Scientist: A methionine juts from a helix in the middle of this site, among nonpolar side chains and near a loop-like tail. The target is nucleoid-associated protein A2V71_04020, from candidate phyla bacteria.

Its sequence is: MFDKAKQLYGLQKKARAIQKELKETEVEAKAANGLVSVVFNGEQHIQEVLIDESLLKPENKRDLEKALQQCVAEAISRVQAIASEKMKAIAGDLNIPGM

The starting 71-residue minibinder is: SEEEEREERKKRAIRFIDSNYDILVSEGFPKERLMKLKEKAKEKILAADDDSDIRFQIAQFIFQALLELPQ

Modelled complex:
């Protein structure tokens, strides 16, 4: 029997469980002293964008753009770190020849 | 040397990626999506500075590819 196919099936079940955990994980990042925040889930899907009304004026355009860029970058970085830690469990279960 | 051993581990990891790619394609996986995942993983493995990066890239490839498996 081909052991790789059986191994992949078991890993598929684990990957689906991890995917479910990632979908339920949320990361919030804030910028502009809390006036801008974003929420991403563990699959890097955006869940929420909150912008304080005080920033919704033309003179704040550049500050808002910078705050959003900062929020998104931070949220994605933290989500990727969380996903990386969970994916290490799959790496630990792999029997890589010569490794 | 340690560098030579790391290069050998990279070669083995790449063969492992290719082998699993072939298996998944034979199981009906979307070849074009898996090819993109495979090439991304190989690129990251070749650039890796330590073994934990190599293992992570293998795990990430398998994780992403398994989620492409049809039900």
């Amino acid at each position: 029997m081909f052991d790789k196919a059986k191994q992949l099936y078991g890993l598929q079940k684990k990957a689906r469980a991890i995917q479910k955990e990632l979908k339920e994980t949320e990361v919030e990042a804030k910028a502009a002293n809390g006036l801008v925040s974003v929420v991403f889930n563990g699959e890097q899907h955006i869940q929420e964008v909150l912008i304080d009304e005080s920033l919704l004026k033309p003179e704040n355009k550049r500050d808002l753009e910078k705050a959003l860029q900062q929020c998104v970058a931070e949220a994605i970085s933290r989500v990727q770190a969380i996903a990386s830690e969970k994916m290490k469990a799959i790496a630990g279960d792999l029997n890589i020849p010569g490794m | 040397s340690e560098e030579e051993e790391r290069e050998e581990r990279k070669k083995r990891a790449i063969r492992f990626i290719d082998s699993n790619y072939d298996i998944l394609v034979s199981e009906g996986f979307p070849k074009e999506r898996l090819m993109k995942l495979k090439e991304k993983a190989k690129e990251k493995i070749l650039a890796a500075d330590d073994d934990s990066d190599i293992r992570f890239q293998i795990a990430q490839f398998i994780f992403q590819a398994l989620l492409e498996l049809p039900q």

Colleague: That methionine is target M87, facing the binder's third helix. All complexes here are modelled, so every outcome is a prediction rather than a measurement. Each step edits the binder and is compared with the running best, which stays unless I say otherwise.

Scientist: With R12A, S19T, R55F and L66N, is binding tightened or loosened?

Colleague: Loosened, the model suggests, with no reliable placement. R12 and S19 originally hydrogen-bond to target G98 and K4, and L66 rests on target L11, Q12 and A15. Polar asparagine may suit that largely greasy patch poorly.

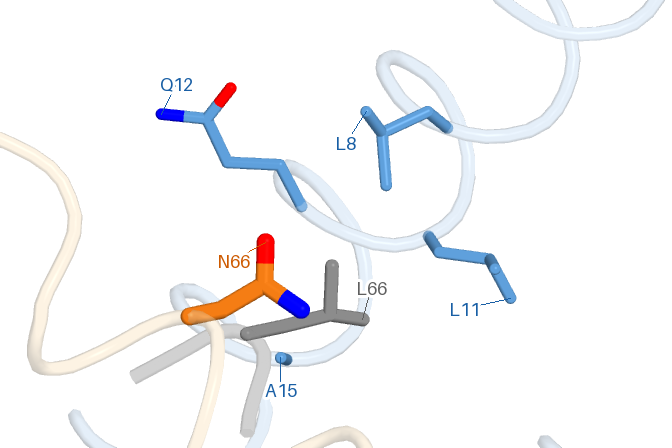
Binder L66N beside target L8, L11, Q12 and A15, with the old side chain gray, the new orange and the target blue. These views use one predicted model apiece and draw its polar contacts as dashes; the text follows the consensus of the predictions, so the two can differ.

Scientist: What's the likely effect of F56Q, F63R, L66M and L67I?

Colleague: A predicted loss, again without a credible complex. F56 and F63 both cover target M87, and replacing their rings with polar groups plausibly undermines that nonpolar contact.

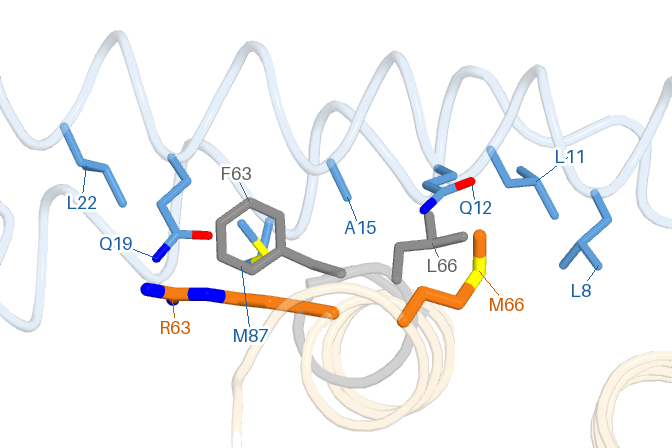
F63R and L66M near target L11, A15 and M87.

Scientist: Is binding preserved, improved or reduced following S19Q, A59L, I62V and L66P?

Colleague: Reduced in the prediction, and the arrangement is uncertain. A59 originally sits against target I90 and A91. Proline at 66 could also distort the third helix.

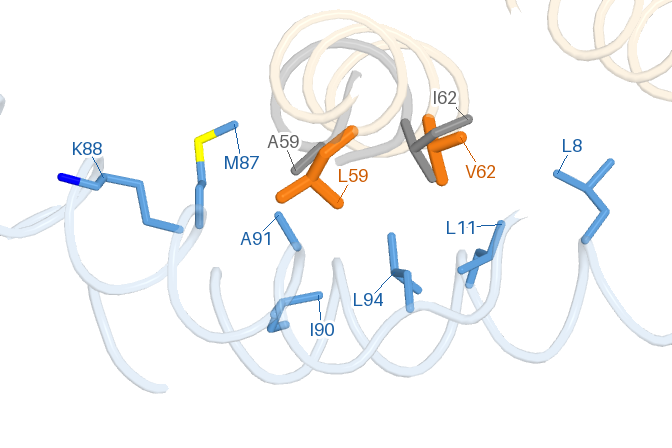
A59L and I62V near target L11, I90 and A91.

Scientist: Is the S52P, F63Y variant predicted to bind more strongly?

Colleague: Yes, far more strongly, and it becomes the running best. Y63 keeps target A15, I18 and M87 but trades I90 for Q19, so a ring with a polar tip may suit this mixed surface. Binder E27 gains a hydrogen bond to target Y9. P52 makes no lasting contact, though it could contribute indirectly.

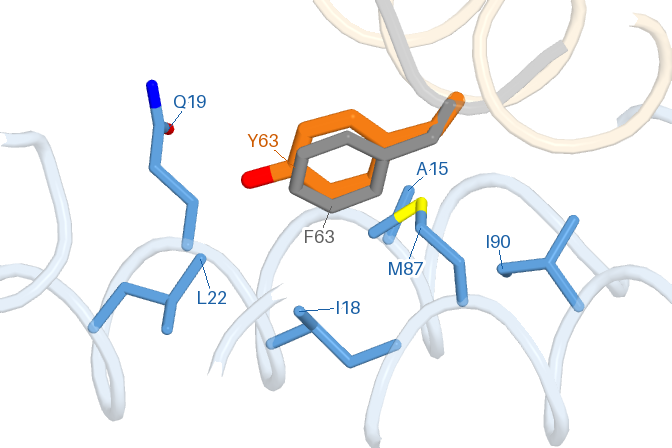
F63Y among target A15, I18, Q19 and M87.

Scientist: Do I23K, L24I, E27Q and Y63F disrupt the association?

Colleague: Yes, severely, in the model. The binder shifts, first-helix positions 23 and 24 both leave target L8, and Q27 lacks the bond to target Y9. F63 keeps the tyrosine's partners and adds target L22.

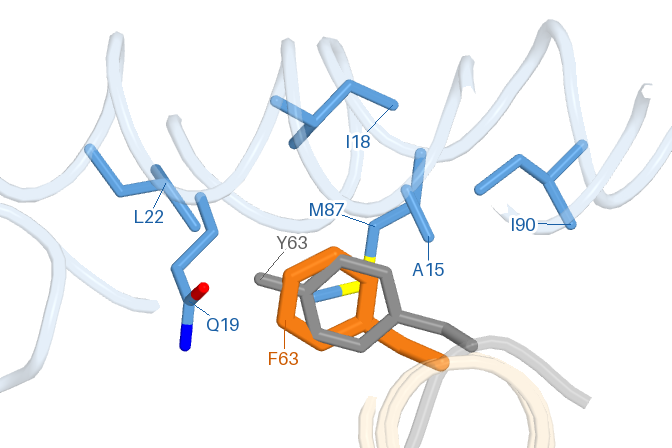
Y63F beside target I18, Q19, L22 and M87.

Scientist: Are E27M, F29K, F56Y and I58G tolerated without loss of affinity?

Colleague: No, predicted affinity drops sharply. The binder moves, positions 27 and 29 release target Y9, and G58 only grazes target I96, where isoleucine packed. Y56 adds target K88, apparently too little to compensate.

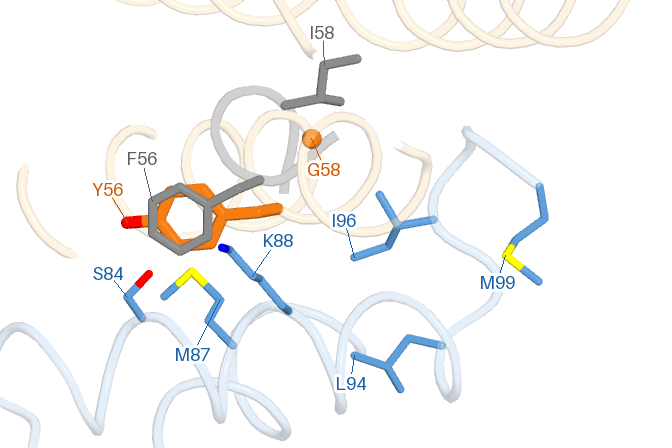
F56Y and I58G near target M87, K88 and I96.

Scientist: Do F16K and S26K tighten or loosen binding?

Colleague: They loosen it, by the look of the model. F16 lies along the target's tail, from L94 to P97, while neither lysine finds a steady partner in the shifted complex. Losing that packing may be the cost.

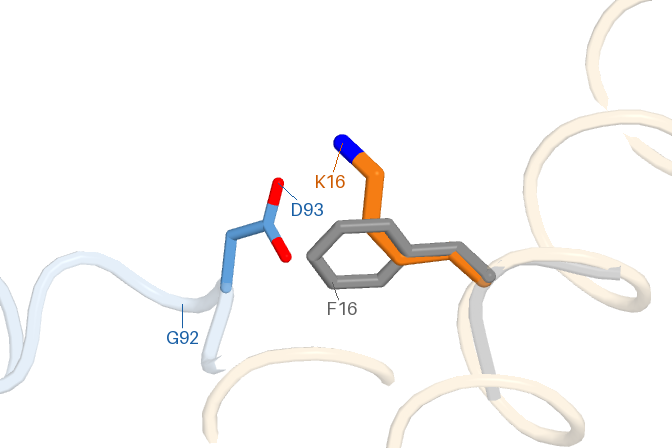
F16K near target G92 and D93, with the old binder overlaid on the new pose.

Scientist: What should F16Y and Y63L do?

Colleague: A large loss is expected. Y16 keeps only I96 and P97 of the target's tail. L63 reaches target I90 but gives up I18 and Q19, suggesting leucine cannot span the same surface.

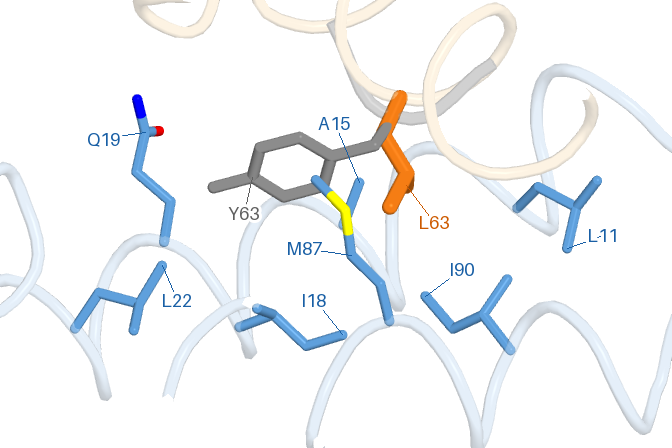
Y63L among target A15, I18, Q19, M87 and I90.

Scientist: After R55H and Q71M, is binding preserved, improved or reduced?

Colleague: Greatly reduced, as modelled. H55 still touches target M99, and the binder's terminal residue moves from target R16 to Q12 and K13. Binder I23 loses target A5 and L8, but the contacts don't clearly explain so large a drop.

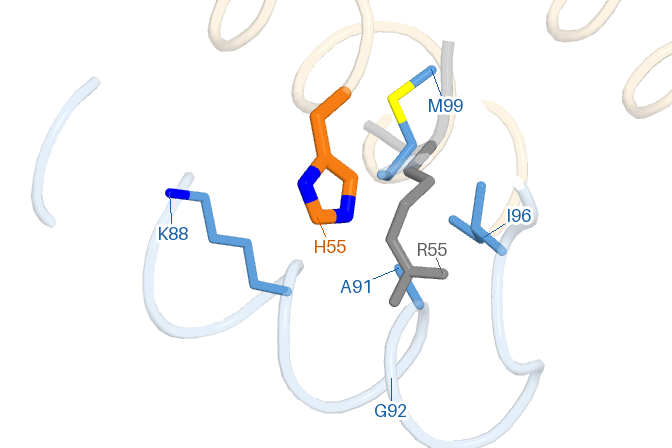
R55H near target A91, I96 and M99.

Scientist: Is the A13G, R55H variant predicted to bind more strongly?

Colleague: No, much more weakly. Position 13 only brushes target M99 either way, and H55 now does little more. Two large losses share R55H, hinting that arginine's reach or charge matters, though neither isolates it.

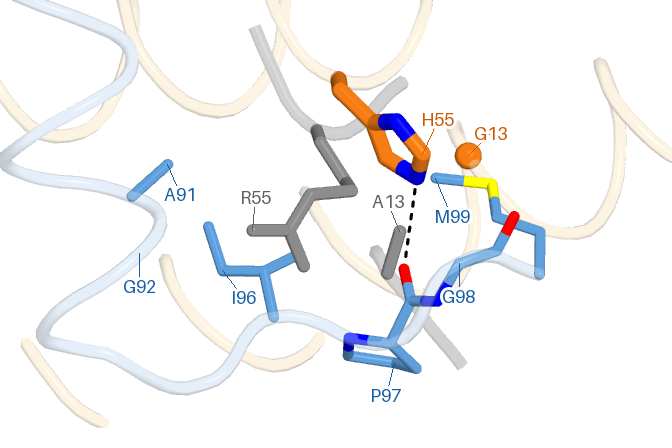
R55H and A13G near target P97, G98 and M99.

Scientist: Do A59K and Q60S disrupt the association?

Colleague: Yes, computed binding weakens. K59 swaps packing on target I90 and A91 for M87 and a hydrogen bond to S84, while position 60 stays marginal. Binder I23 loses target K4, A5 and L8, perhaps outweighing that bond.

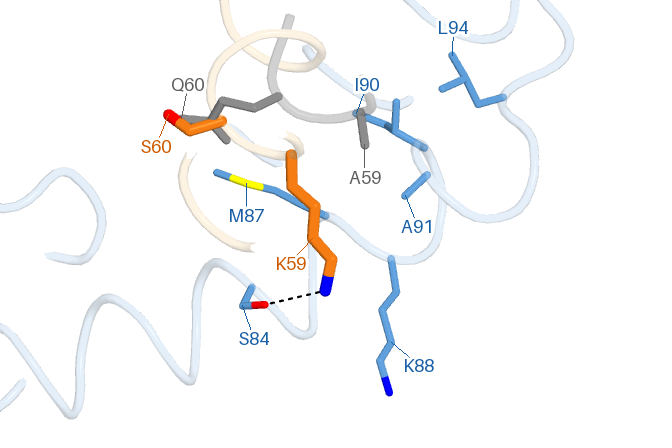
A59K and Q60S near target S84, M87, I90 and A91.

Scientist: Are L24E, R55F, Y63R and L66Y tolerated?

Colleague: No, predicted affinity falls steeply, and no dependable complex emerges. L24 and L66 normally touch target L8, and Y63 covers target I18 and M87. Charges at 24 and 63 probably suit those greasy partners badly.

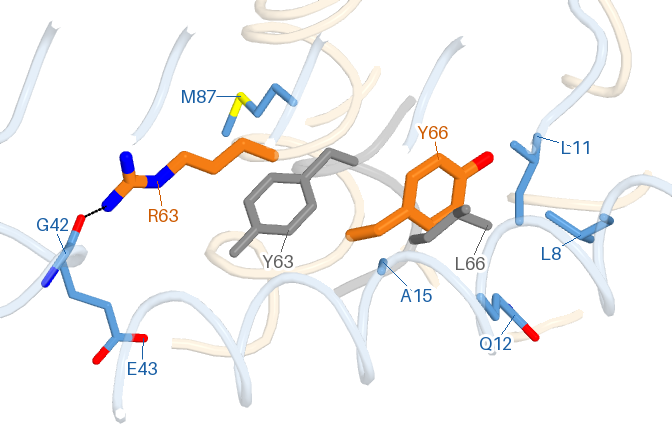
Y63R and L66Y near target L8, L11, A15 and M87.

Scientist: With R55T and Y63F, is binding tightened or loosened?

Colleague: Much loosened, the prediction says. T55 keeps target M99 and F63 again adds target L22, but binder A59 loses target I90 and A91. Either the missing hydroxyl or the missing arginine could be responsible.

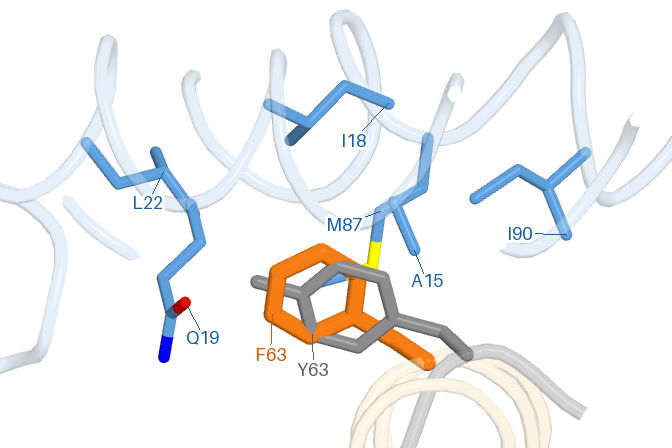
Y63F beside target A15, Q19, L22 and M87.

Scientist: What's the likely effect of R12L and F56W?

Colleague: A computed loss. Position 12 goes from skimming the target's tail to no stable contact. W56 keeps target S84 but loses M87, so the larger ring may fit less well.

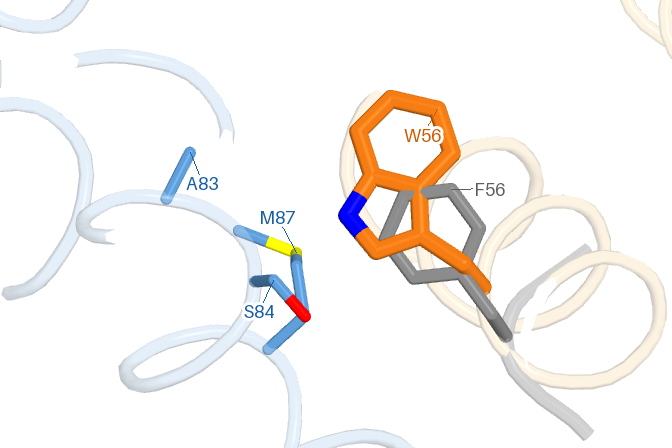
F56W beside target A83, S84 and M87.

Scientist: Is binding preserved, improved or reduced following R9S, A59M, Y63Q and L67G?

Colleague: Heavily reduced in the model, with no trustworthy placement. Position 63 loses its ring, and glycine removes the side chain lying on target A15, R16 and Q19, probably weakening the helix too.

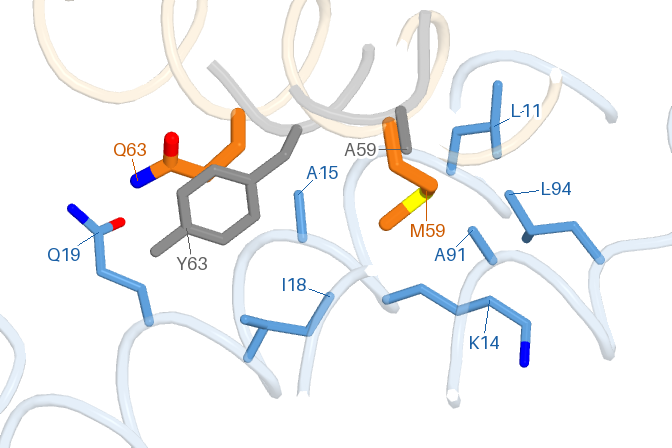
Y63Q and A59M near target A15, I18, Q19 and A91.

Scientist: Is the A13G, F16K, A59Y, L66V variant predicted to bind more strongly?

Colleague: Yes, and it becomes the running best. The binder resettles, with Y59 spreading over target S84, M87, K88, A91 and M99, far beyond alanine's reach. V66 trades target L8 for A15 and I90. K16 hydrogen-bonds to the target's P97 backbone, G13 has no steady partner, and E27 forms a salt bridge with target K4. A13G and F16K both appeared in earlier losses, so context seems to matter, and no edit earns sole credit.

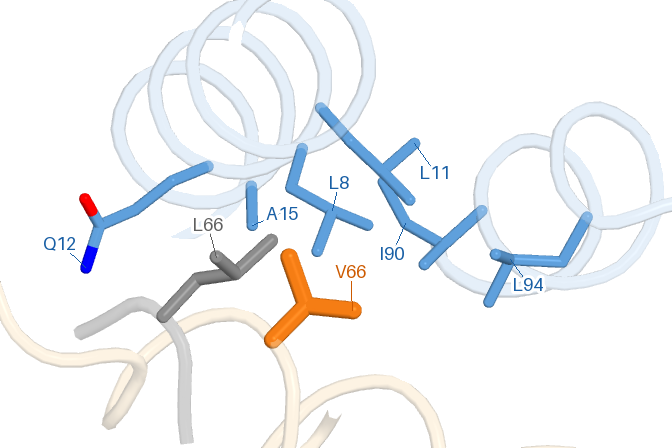
L66V among target L11, Q12, A15 and I90.

Scientist: Do E27R, F29M, F56H and L67M disrupt the association?

Colleague: Yes, modelled binding declines. R27 gives up the salt bridge to target K4, M29 loses target L94, and H56 leaves target A83 and M87. New hydrogen bonds from R27 and H56 seem insufficient, while M67 keeps leucine's contacts.

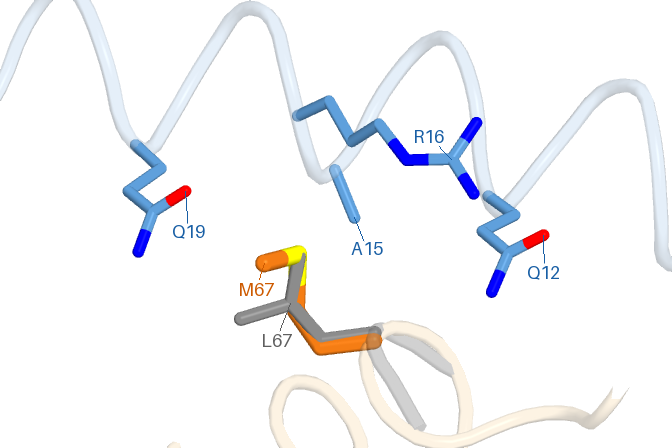
L67M beside target Q12, A15, R16 and Q19.

Scientist: Are F56W, Y59H, Y63H and L69A tolerated without loss of affinity?

Colleague: No, a large loss is predicted. H59 and H63 gain hydrogen bonds to target S84 and Q19 respectively, but H59 loses target A91, and W56 loses target A83 and M87. A69 keeps its contacts. Nonpolar coverage may count for more than extra bonds.

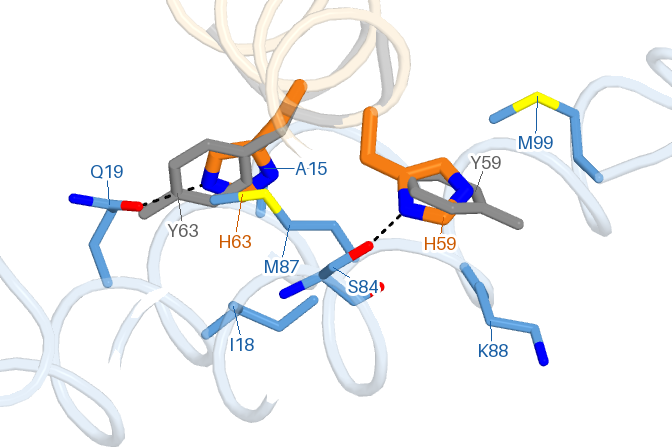
Y63H and Y59H near target Q19, S84 and M87.

Scientist: With E27Q, Q60H, L67S and E68R, is binding tightened or loosened?

Colleague: Greatly loosened, going by the model. Neutral Q27 loses the salt bridge to target K4, and S67 only grazes target A15, abandoning R16 and Q19. H60 keeps target M87, R68 finds no regular partner, and the shifted binder's K16 leaves the target's tail.

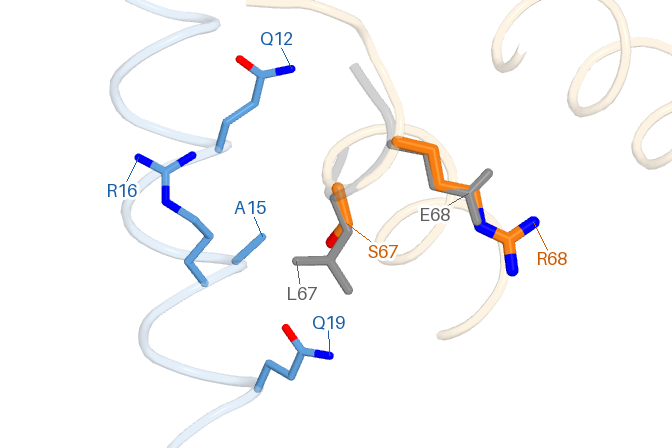
L67S and E68R near target Q12, A15, R16 and Q19.

Scientist: Which design is best overall?

Colleague: The one carrying A13G, F16K, S52P, A59Y, F63Y and L66V. It is predicted to bind far better than the start, with a confidently modelled interface.

Its sequence is: SEEEEREERKKRGIRKIDSNYDILVSEGFPKERLMKLKEKAKEKILAADDDPDIRFQIYQFIYQAVLELPQ

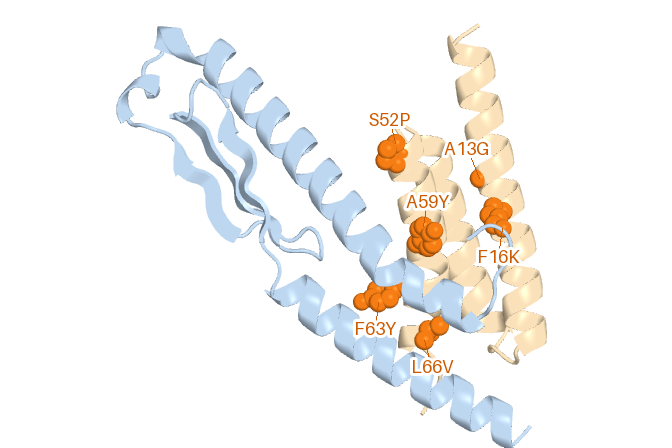
The whole final complex, target pale blue and binder pale orange, with side chains differing from the start as orange spheres.

Scientist: So what does this target want from a binder?

Colleague: The predictions favor aromatic rings around target M87: phenylalanine at binder position 56 and tyrosines at 59 and 63. Nonpolar V66 and L67 continue that surface over target A15, while binder I23, I58, I62 and K16 hold the target's tail. At the edges, they favor acidic E27 opposite target K4 and basic R55 opposite target E85.

They disfavor replacing Y63 or R55, tryptophan at 56, glycine or serine at 67, and trading packing for hydrogen bonds. Since edits always came in groups, these preferences remain inferences.